# Shaping a nanobody against a bacterial UBP-type domain

How does a binder cover a surface where charged groups lie beside exposed hydrophobic ones? Burying an aromatic ring usually pays, whereas burying a charge costs energy unless a polar partner replaces the lost water. Our target, a bacterial UBP-type domain-containing protein, poses both problems at once, with carboxylates, histidines, an arginine and tryptophans sharing one site.

The target sequence is: MSQSLCEHLLDVDNVVTSKTHVCEECVKTNGEWVHLRVCQTCGATLCCDDSPSQHMTKHFHATGHPVIASAEPGERWLWCNKDEIMAQY

The binder is a nanobody (VHH), which starts as: EVQLVESGGGLVQPGGSLRLSCAASGFRSFKYFPIGWVRRAPGKGEELVARINIRGGKTSYADSVKGRFTISADISKNTAYLQMNSLRVEDTAVYYCAKAEAPGGSGVYLIIYWGQGTLVTVSS

Predicted structure:
């Protein structure tokens, strides 16, 4: 992994994967999503910014949890919303 | 395995038009695949010139190409297109089809997968 100097990314030991495989907020309203992300702090599975509701970004603003992972098959990347840096694993 | 295959590049005179195609495969649902076109001119960095969120029908363009380039997609063919009109010499570049993710809310895009590229040369 070619990491930038981001403390939040360095703190991720084992990448948390989605347990639900749905956007946990969208399902409450029968909403749709484009792609899923997993919060690396609390494990929430929420929809990406191309989705109508953008629940993962709302989650970041509400909690300050900085790092997400893609929950899409075959994708192995992390993103830090605070430092705006990605890492592949 | 995700694969993106570009085609349609070539030599064209200034003021001309060209249509690039990107055939995509190896993913679950093309309509949710955020497609972008990135160009790399000699000695220059990468520029995301167009992006489409297929599901929402939303498009965005770099200021350098607004009004001249149009991105579109045909879901039934798993293919994205870049219509390039009123071409200028400075549009000369290798054009790549890419999965262009929006990882956060800041307007920053990550280029996750790249094609091999197709060369567009605009010259007299």

Every structure and binding effect described here is a computed prediction, and none has been measured. Numbering runs sequentially along each chain and follows no antibody scheme. Each mutant is built from the running best and compared with it.

## The binding loops: CDR1, CDR2 and CDR3

The starting design has no reliable placement on the target, so we cannot say what its residues touch. We begin in CDR3, with threonine in place of Glu101 and valine in place of Leu110. Were the binder to take on this pair, the predicted result would be a loss of binding. The mutant gives up a charge and some hydrophobic bulk, but it too lacks a dependable pose, so no contact explains the loss.

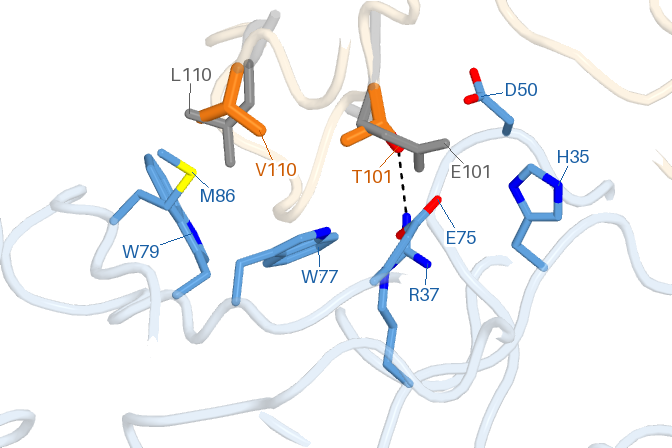
Thr101 and Val110 of the binder near target His35, Arg37, Trp77 and Trp79, with old side chains gray, new ones orange and target residues blue. The close-ups each come from a single predicted structure, whose polar contacts are dashed; a bond that most other predictions lack is treated as absent in the text.

Next come tyrosine in place of Arg28, in CDR1, and histidine in place of Glu101. With these substitutions present, predicted binding falls. Both exchange a charged side chain for a ring, and the placement remains uncertain. Both mutants so far remove Glu101, although neither isolates its effect.

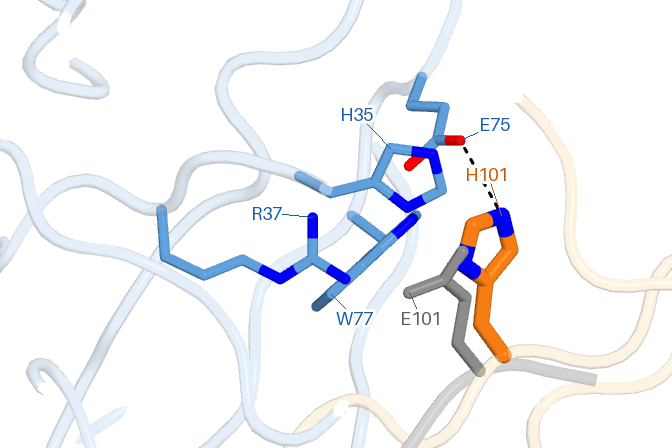
Histidine in place of binder Glu101, with target His35, Arg37, Glu75 and Trp77.

Now take glycine in place of Asn53, in CDR2, and alanine in place of Gly105, in CDR3. This mutant is modelled as a weaker binder than the running best. Adding or removing glycine changes the shapes a loop can adopt, but without a trustworthy pose that is only a possible cause.

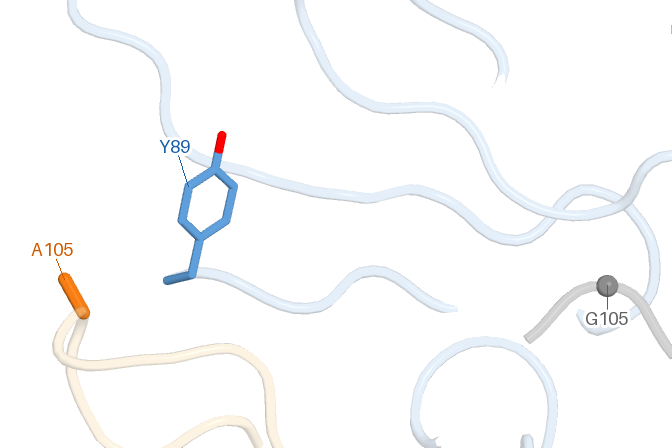
Alanine in place of binder Gly105, with target Tyr89 and the old binder laid onto the new pose.

The binder is next altered by histidine in place of Asn53 and, in CDR3, arginine in place of Pro103. Its predicted grip on the target is thereby loosened. No clear docking arrangement emerges. Losing proline may relax CDR3, though either substitution could be responsible.

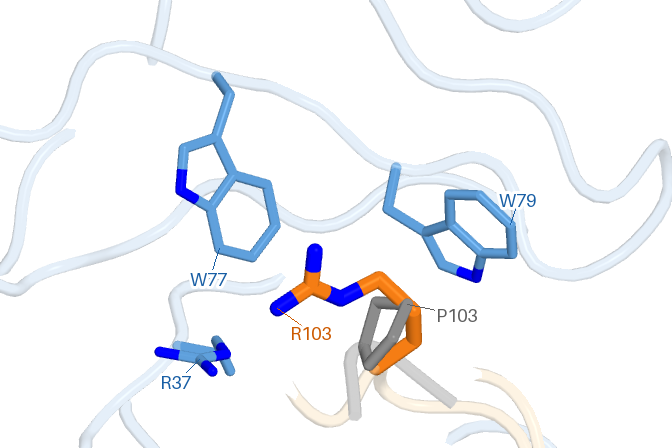
Arginine in place of binder Pro103, with target Arg37, Trp77 and Trp79.

Consider two larger side chains in CDR3, arginine in place of Gly105 and tyrosine in place of Val108. In this mutant, interaction with the target is expected to be disfavoured. The complex is again too uncertain to supply a reason.

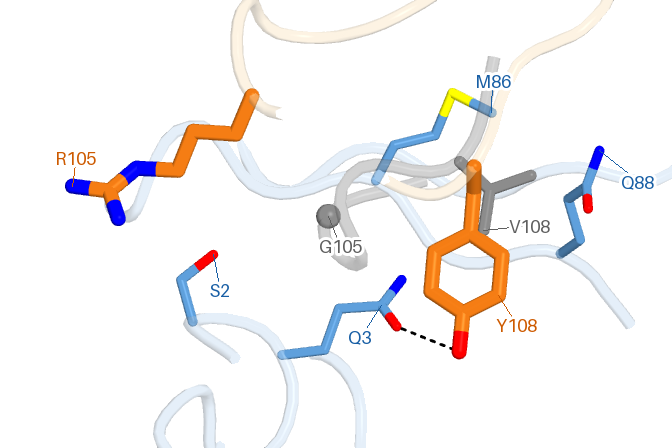
Binder Arg105 and Tyr108, with target Ser2, Gln3, Met86 and Gln88 and the old binder laid onto the new pose.

Another mutant has leucine in place of Phe33, in CDR1, and lysine in place of Arg55, in CDR2. It roughly keeps its predicted affinity, still without a settled pose. The exchanges preserve hydrophobicity and positive charge respectively, which may be why little changes. Neither is carried forward.

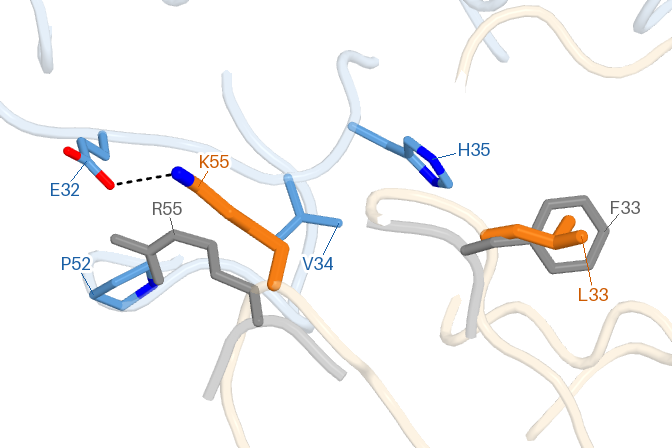
Binder Leu33 and Lys55, with target Glu32, Val34, His35 and Pro52.

Now put arginine in place of Phe33 and, in CDR3, tryptophan in place of Ile112. Were the binder to adopt both, the computed result would be weaker binding. A charge may sit poorly where a ring was, but the unresolved placement leaves this untested. The starting design is still the running best.

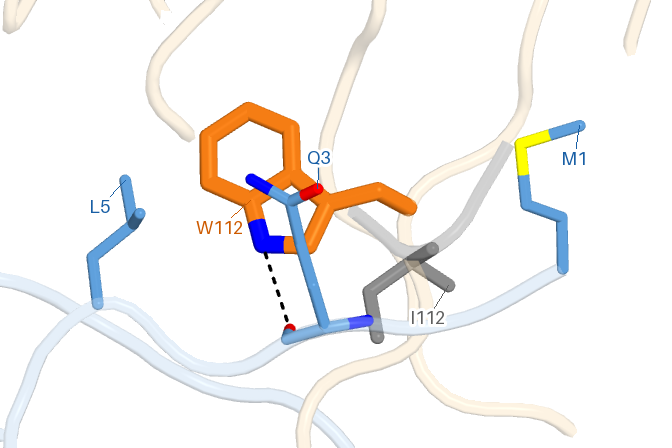
Tryptophan in place of binder Ile112, with target Met1, Gln3 and Leu5 and the old binder laid onto the new pose.

Within CDR2, take phenylalanine in place of Arg55 and isoleucine in place of Gly56. With this pair installed, predicted binding rises, and the mutant becomes the running best. There is now a credible pose, in which Phe55 rests against the target's Glu32, Val34 and Pro52, while Ile56 makes no lasting contact. Valine and proline offer nonpolar surfaces that plausibly suit a ring better than arginine or lysine. Ile56 could also help by restricting the loop, so the credit belongs to the pair.

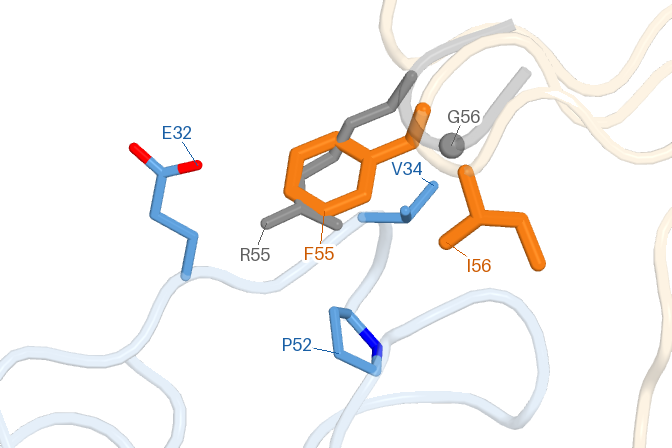
Binder Phe55 and Ile56, with target Glu32, Val34 and Pro52.

## CDR3 and the target's strands and helix

The binder's Ile112 lies against the target's Glu75 and Trp77. The mutant with aspartate in place of Ile112 is predicted to bind much like the running best, and it is not kept. Asp112 gives up that packing and brings a negative charge close to Glu75. We might expect a penalty, so the contacts do not explain this tolerance.

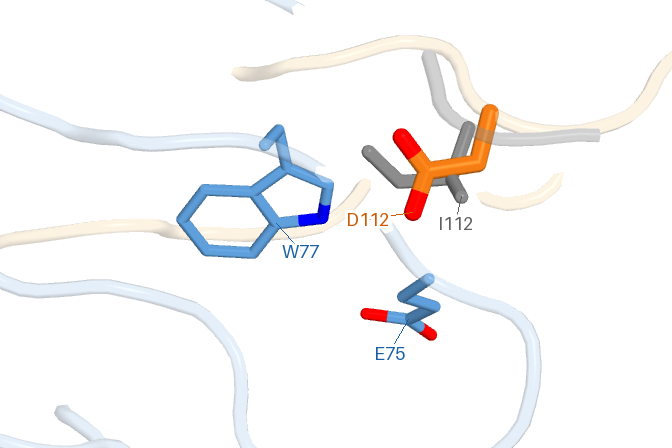
Aspartate in place of binder Ile112, with target Glu75 and Trp77.

The backbone of binder Gly105 hydrogen-bonds to target Asp49, while binder Tyr113 only grazes target Pro73, Gly74 and Glu75. The binder is altered by aspartate in place of Gly105 and arginine in place of Tyr113. Its modelled grip is thereby tightened, and both substitutions join the running best.

Asp105 reaches a target helix, lying against Thr57 and hydrogen-bonding to His61. Arg113 has no consistent partner on the target. A carboxylate is a good acceptor for a histidine NH, so the helix contact is an attractive explanation, although the change at 113 may contribute indirectly.

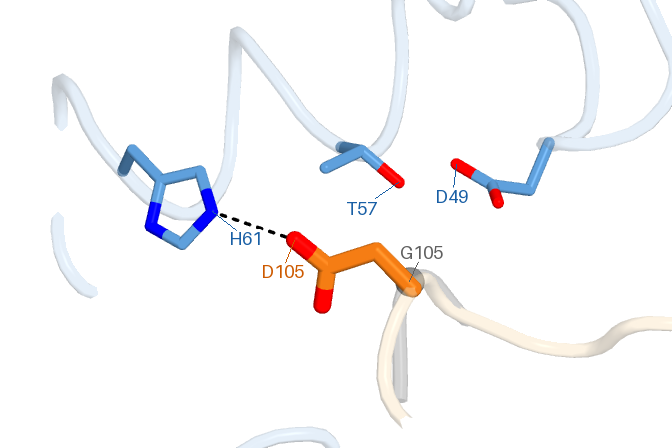
Aspartate in place of binder Gly105, with target Asp49, Thr57 and His61.

Next door, binder Gly104 brushes the target's Asp49, Thr57, Trp79 and Asn81. Take arginine in place of Gly104 together with arginine in place of the helix-contacting Asp105. In this mutant, interaction is predicted to be strongly disfavoured, and the binder can no longer be placed reliably. Two long cations probably fit poorly where the loop had a flexible glycine and a short acid, but we cannot divide the blame between them.

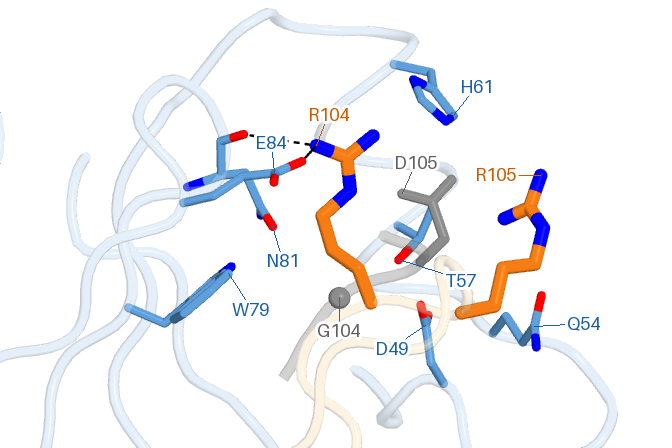
Binder Arg104 and Arg105, with target Asp49, Thr57, His61, Trp79 and Asn81.

Binder Ala102 hydrogen-bonds through its backbone to Arg37, on a target strand. The mutant with serine in place of Ala102 keeps about the same computed affinity, and the running best is unchanged. Ser102 makes only glancing contact with target Arg37, Asp49 and Asp50, without that backbone bond. Its hydroxyl appears to find no useful partner here.

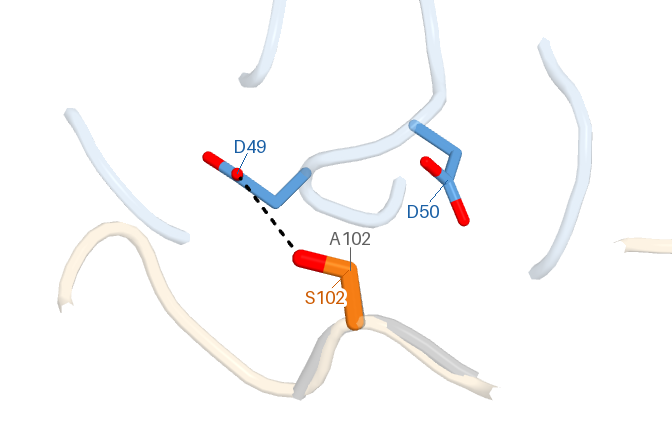
Serine in place of binder Ala102, with target Asp49 and Asp50.

## Around the target's His35 and Arg37

In CDR1, Tyr32 leans on target Val34 and hydrogen-bonds through its backbone to target His35. We combine histidine in place of Tyr32 with tyrosine in place of Ala102, the partner of target Arg37. Were the binder to take on both, the predicted result would be essentially no change in binding, and neither is retained. His32 preserves both of tyrosine's contacts, which may explain the tolerance. Tyr102 lacks the backbone bond and merely skims target Arg37 and Asp49.

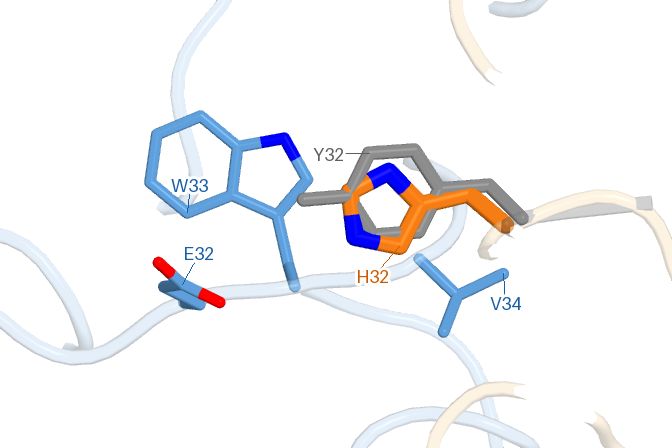
Histidine in place of binder Tyr32, with target Glu32, Trp33 and Val34.

Pro34, in CDR1, sits against target His35, and Ser106, in CDR3, against target Glu84. With asparagine in place of Pro34 and glycine in place of Ser106, predicted binding falls steeply. The pose becomes uncertain. Both substitutions replace a contacting side chain and give the backbone more freedom, so the loops may no longer hold their binding shape.

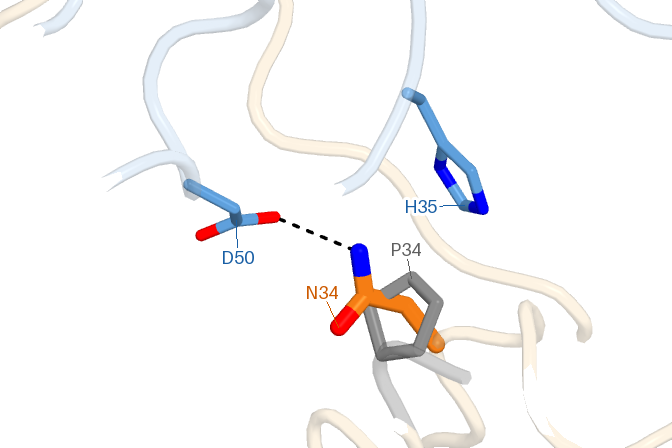
Asparagine in place of binder Pro34, with target His35 and Asp50.

Binder Glu101 has mixed surroundings on the target. It hydrogen-bonds to His35 and forms a salt bridge with Arg37, yet lies near the like charges of Asp50 and Glu75. The mutant with glutamine in place of Glu101 is predicted to be a weaker binder than the running best.

Gln101 hydrogen-bonds to target Arg37 and Glu75. Elsewhere, binder Lys31 gains a salt bridge to target Glu32, and the backbone of binder Ala102 bonds to target Asp50. Against this, binder Asn53 loses its hydrogen bond to Asp50, and binder Leu110 and Ile112 lose their packing against target Trp79 and Glu75 respectively. The likely lesson is that the carboxylate's pairing with Arg37 and His35 outweighs the nearby repulsion and helps seat the surrounding loops.

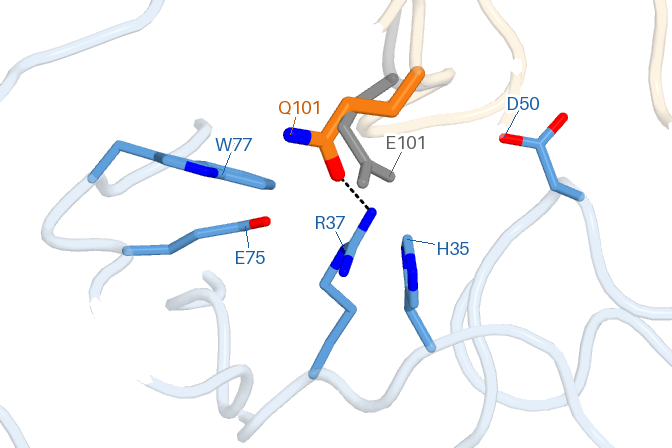
Glutamine in place of binder Glu101, with target His35, Arg37, Asp50, Glu75 and Trp77.

Return to binder Tyr32, which meets target Val34 and His35, and binder Asp105, which meets target Thr57 and His61. The binder is altered by aspartate in place of Tyr32 and proline in place of Asp105. Its computed grip is thereby greatly loosened.

Asp32 keeps the backbone bond to His35 but leaves Val34, and Pro105 touches Thr57 without bonding to His61. The pose shifts, parting binder Pro34 from target His35 and binder Ile112 from target Glu75. Each substitution removes a contact, so either or both could drive the loss.

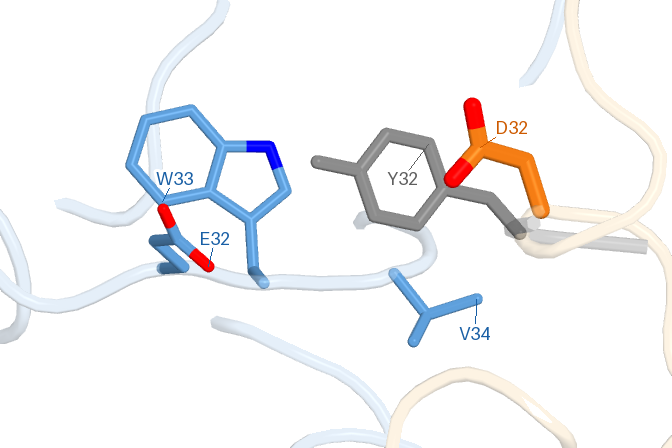
Aspartate in place of binder Tyr32, with target Glu32, Trp33 and Val34.

Now take lysine in place of Tyr32 on its own, starting from the same contacts with target Val34 and His35. In this mutant, interaction is predicted to be favoured, and Lys32 enters the running best. It keeps both contacts and adds a hydrogen bond to the backbone of target Trp33. Lysine's hydrocarbon stem can apparently pack as the tyrosine and histidine rings do, which aspartate does not, while its amine supplies a donor at the tip. A positive charge may also suit the neighbourhood of target Glu32.

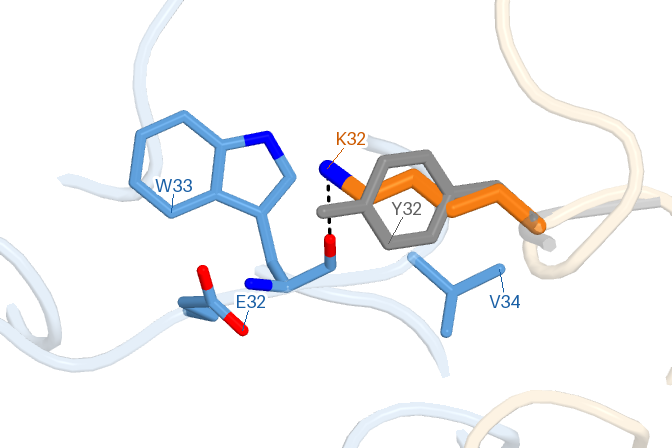
Lysine in place of binder Tyr32, with target Glu32, Trp33 and Val34.

Ile52, in CDR2, has no persistent target contact, while the backbone of binder Ala102 bonds to target Arg37. The mutant with leucine in place of Ile52 and serine in place of Ala102 gains predicted affinity, and both are kept. Leu52 likewise has no steady partner, and Ser102 this time preserves the Arg37 bond, so the contacts do not explain the gain. Serine alone made little difference earlier, which hints at an internal effect of Leu52, but that comparison predates Lys32 and cannot settle the matter.

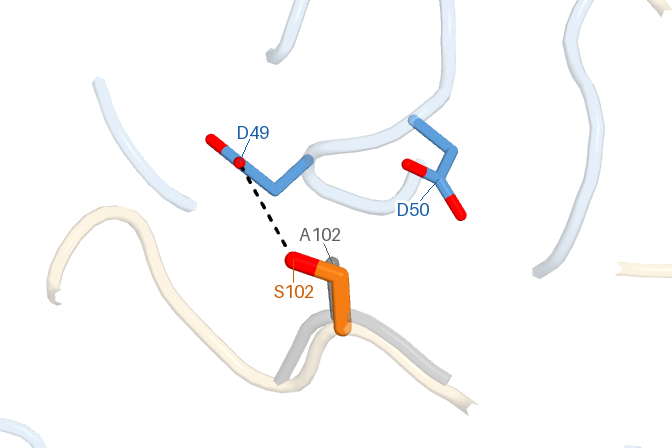
Serine in place of binder Ala102, shown with target Asp49 and Asp50.

## The whole interface

The best design overall carries Lys32, Leu52, Phe55, Ile56, Ser102, Asp105 and Arg113. It is predicted to bind far better than the start, with moderate confidence in the modelled interface.

Its sequence is: EVQLVESGGGLVQPGGSLRLSCAASGFRSFKKFPIGWVRRAPGKGEELVARLNIFIGKTSYADSVKGRFTISADISKNTAYLQMNSLRVEDTAVYYCAKAESPGDSGVYLIIRWGQGTLVTVSS

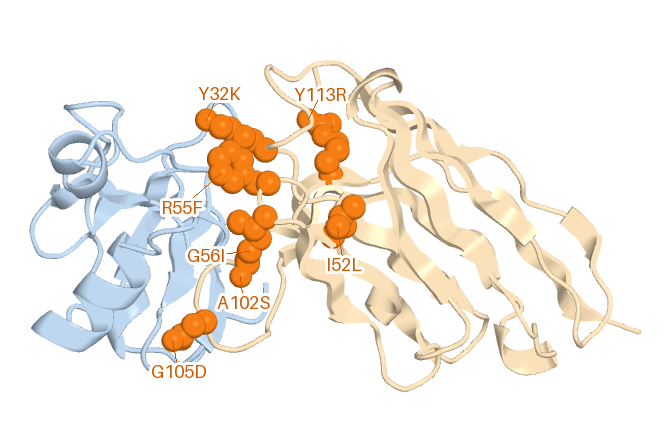
The final complex, with the target pale blue, the binder pale orange and the side chains that differ from the start as orange spheres.

What does this target want? Along its loop from Glu32 to His35, the predictions favour a binder with lysine at 32, able both to pack and to donate a hydrogen bond, and proline at 34. They favour a ring at binder position 55 against target Val34 and Pro52, tested only together with Ile56.

At the polar centre, the clearest preference is for a carboxylate at binder position 101, facing target Arg37 and His35. The nearby target acids have partners of their own: Asp50 pairs with binder Arg51 and Asn53, and Glu75 with binder Lys99. The binder's nonpolar Pro103, Val108 and Leu110 cover the patch formed by target Trp77, Trp79 and Met86, and a short acceptor at binder position 105 reaches target His61. Binder positions 102 and 112 appear more forgiving.

The predictions argue against neutralising binder Glu101. On the evidence of paired substitutions, they also disfavour arginines at 104 and 105, aspartate at 32 with proline at 105, and more flexible residues at 34 and 106. They favour a binder that covers the exposed hydrophobic patches while giving the charges between them a partner.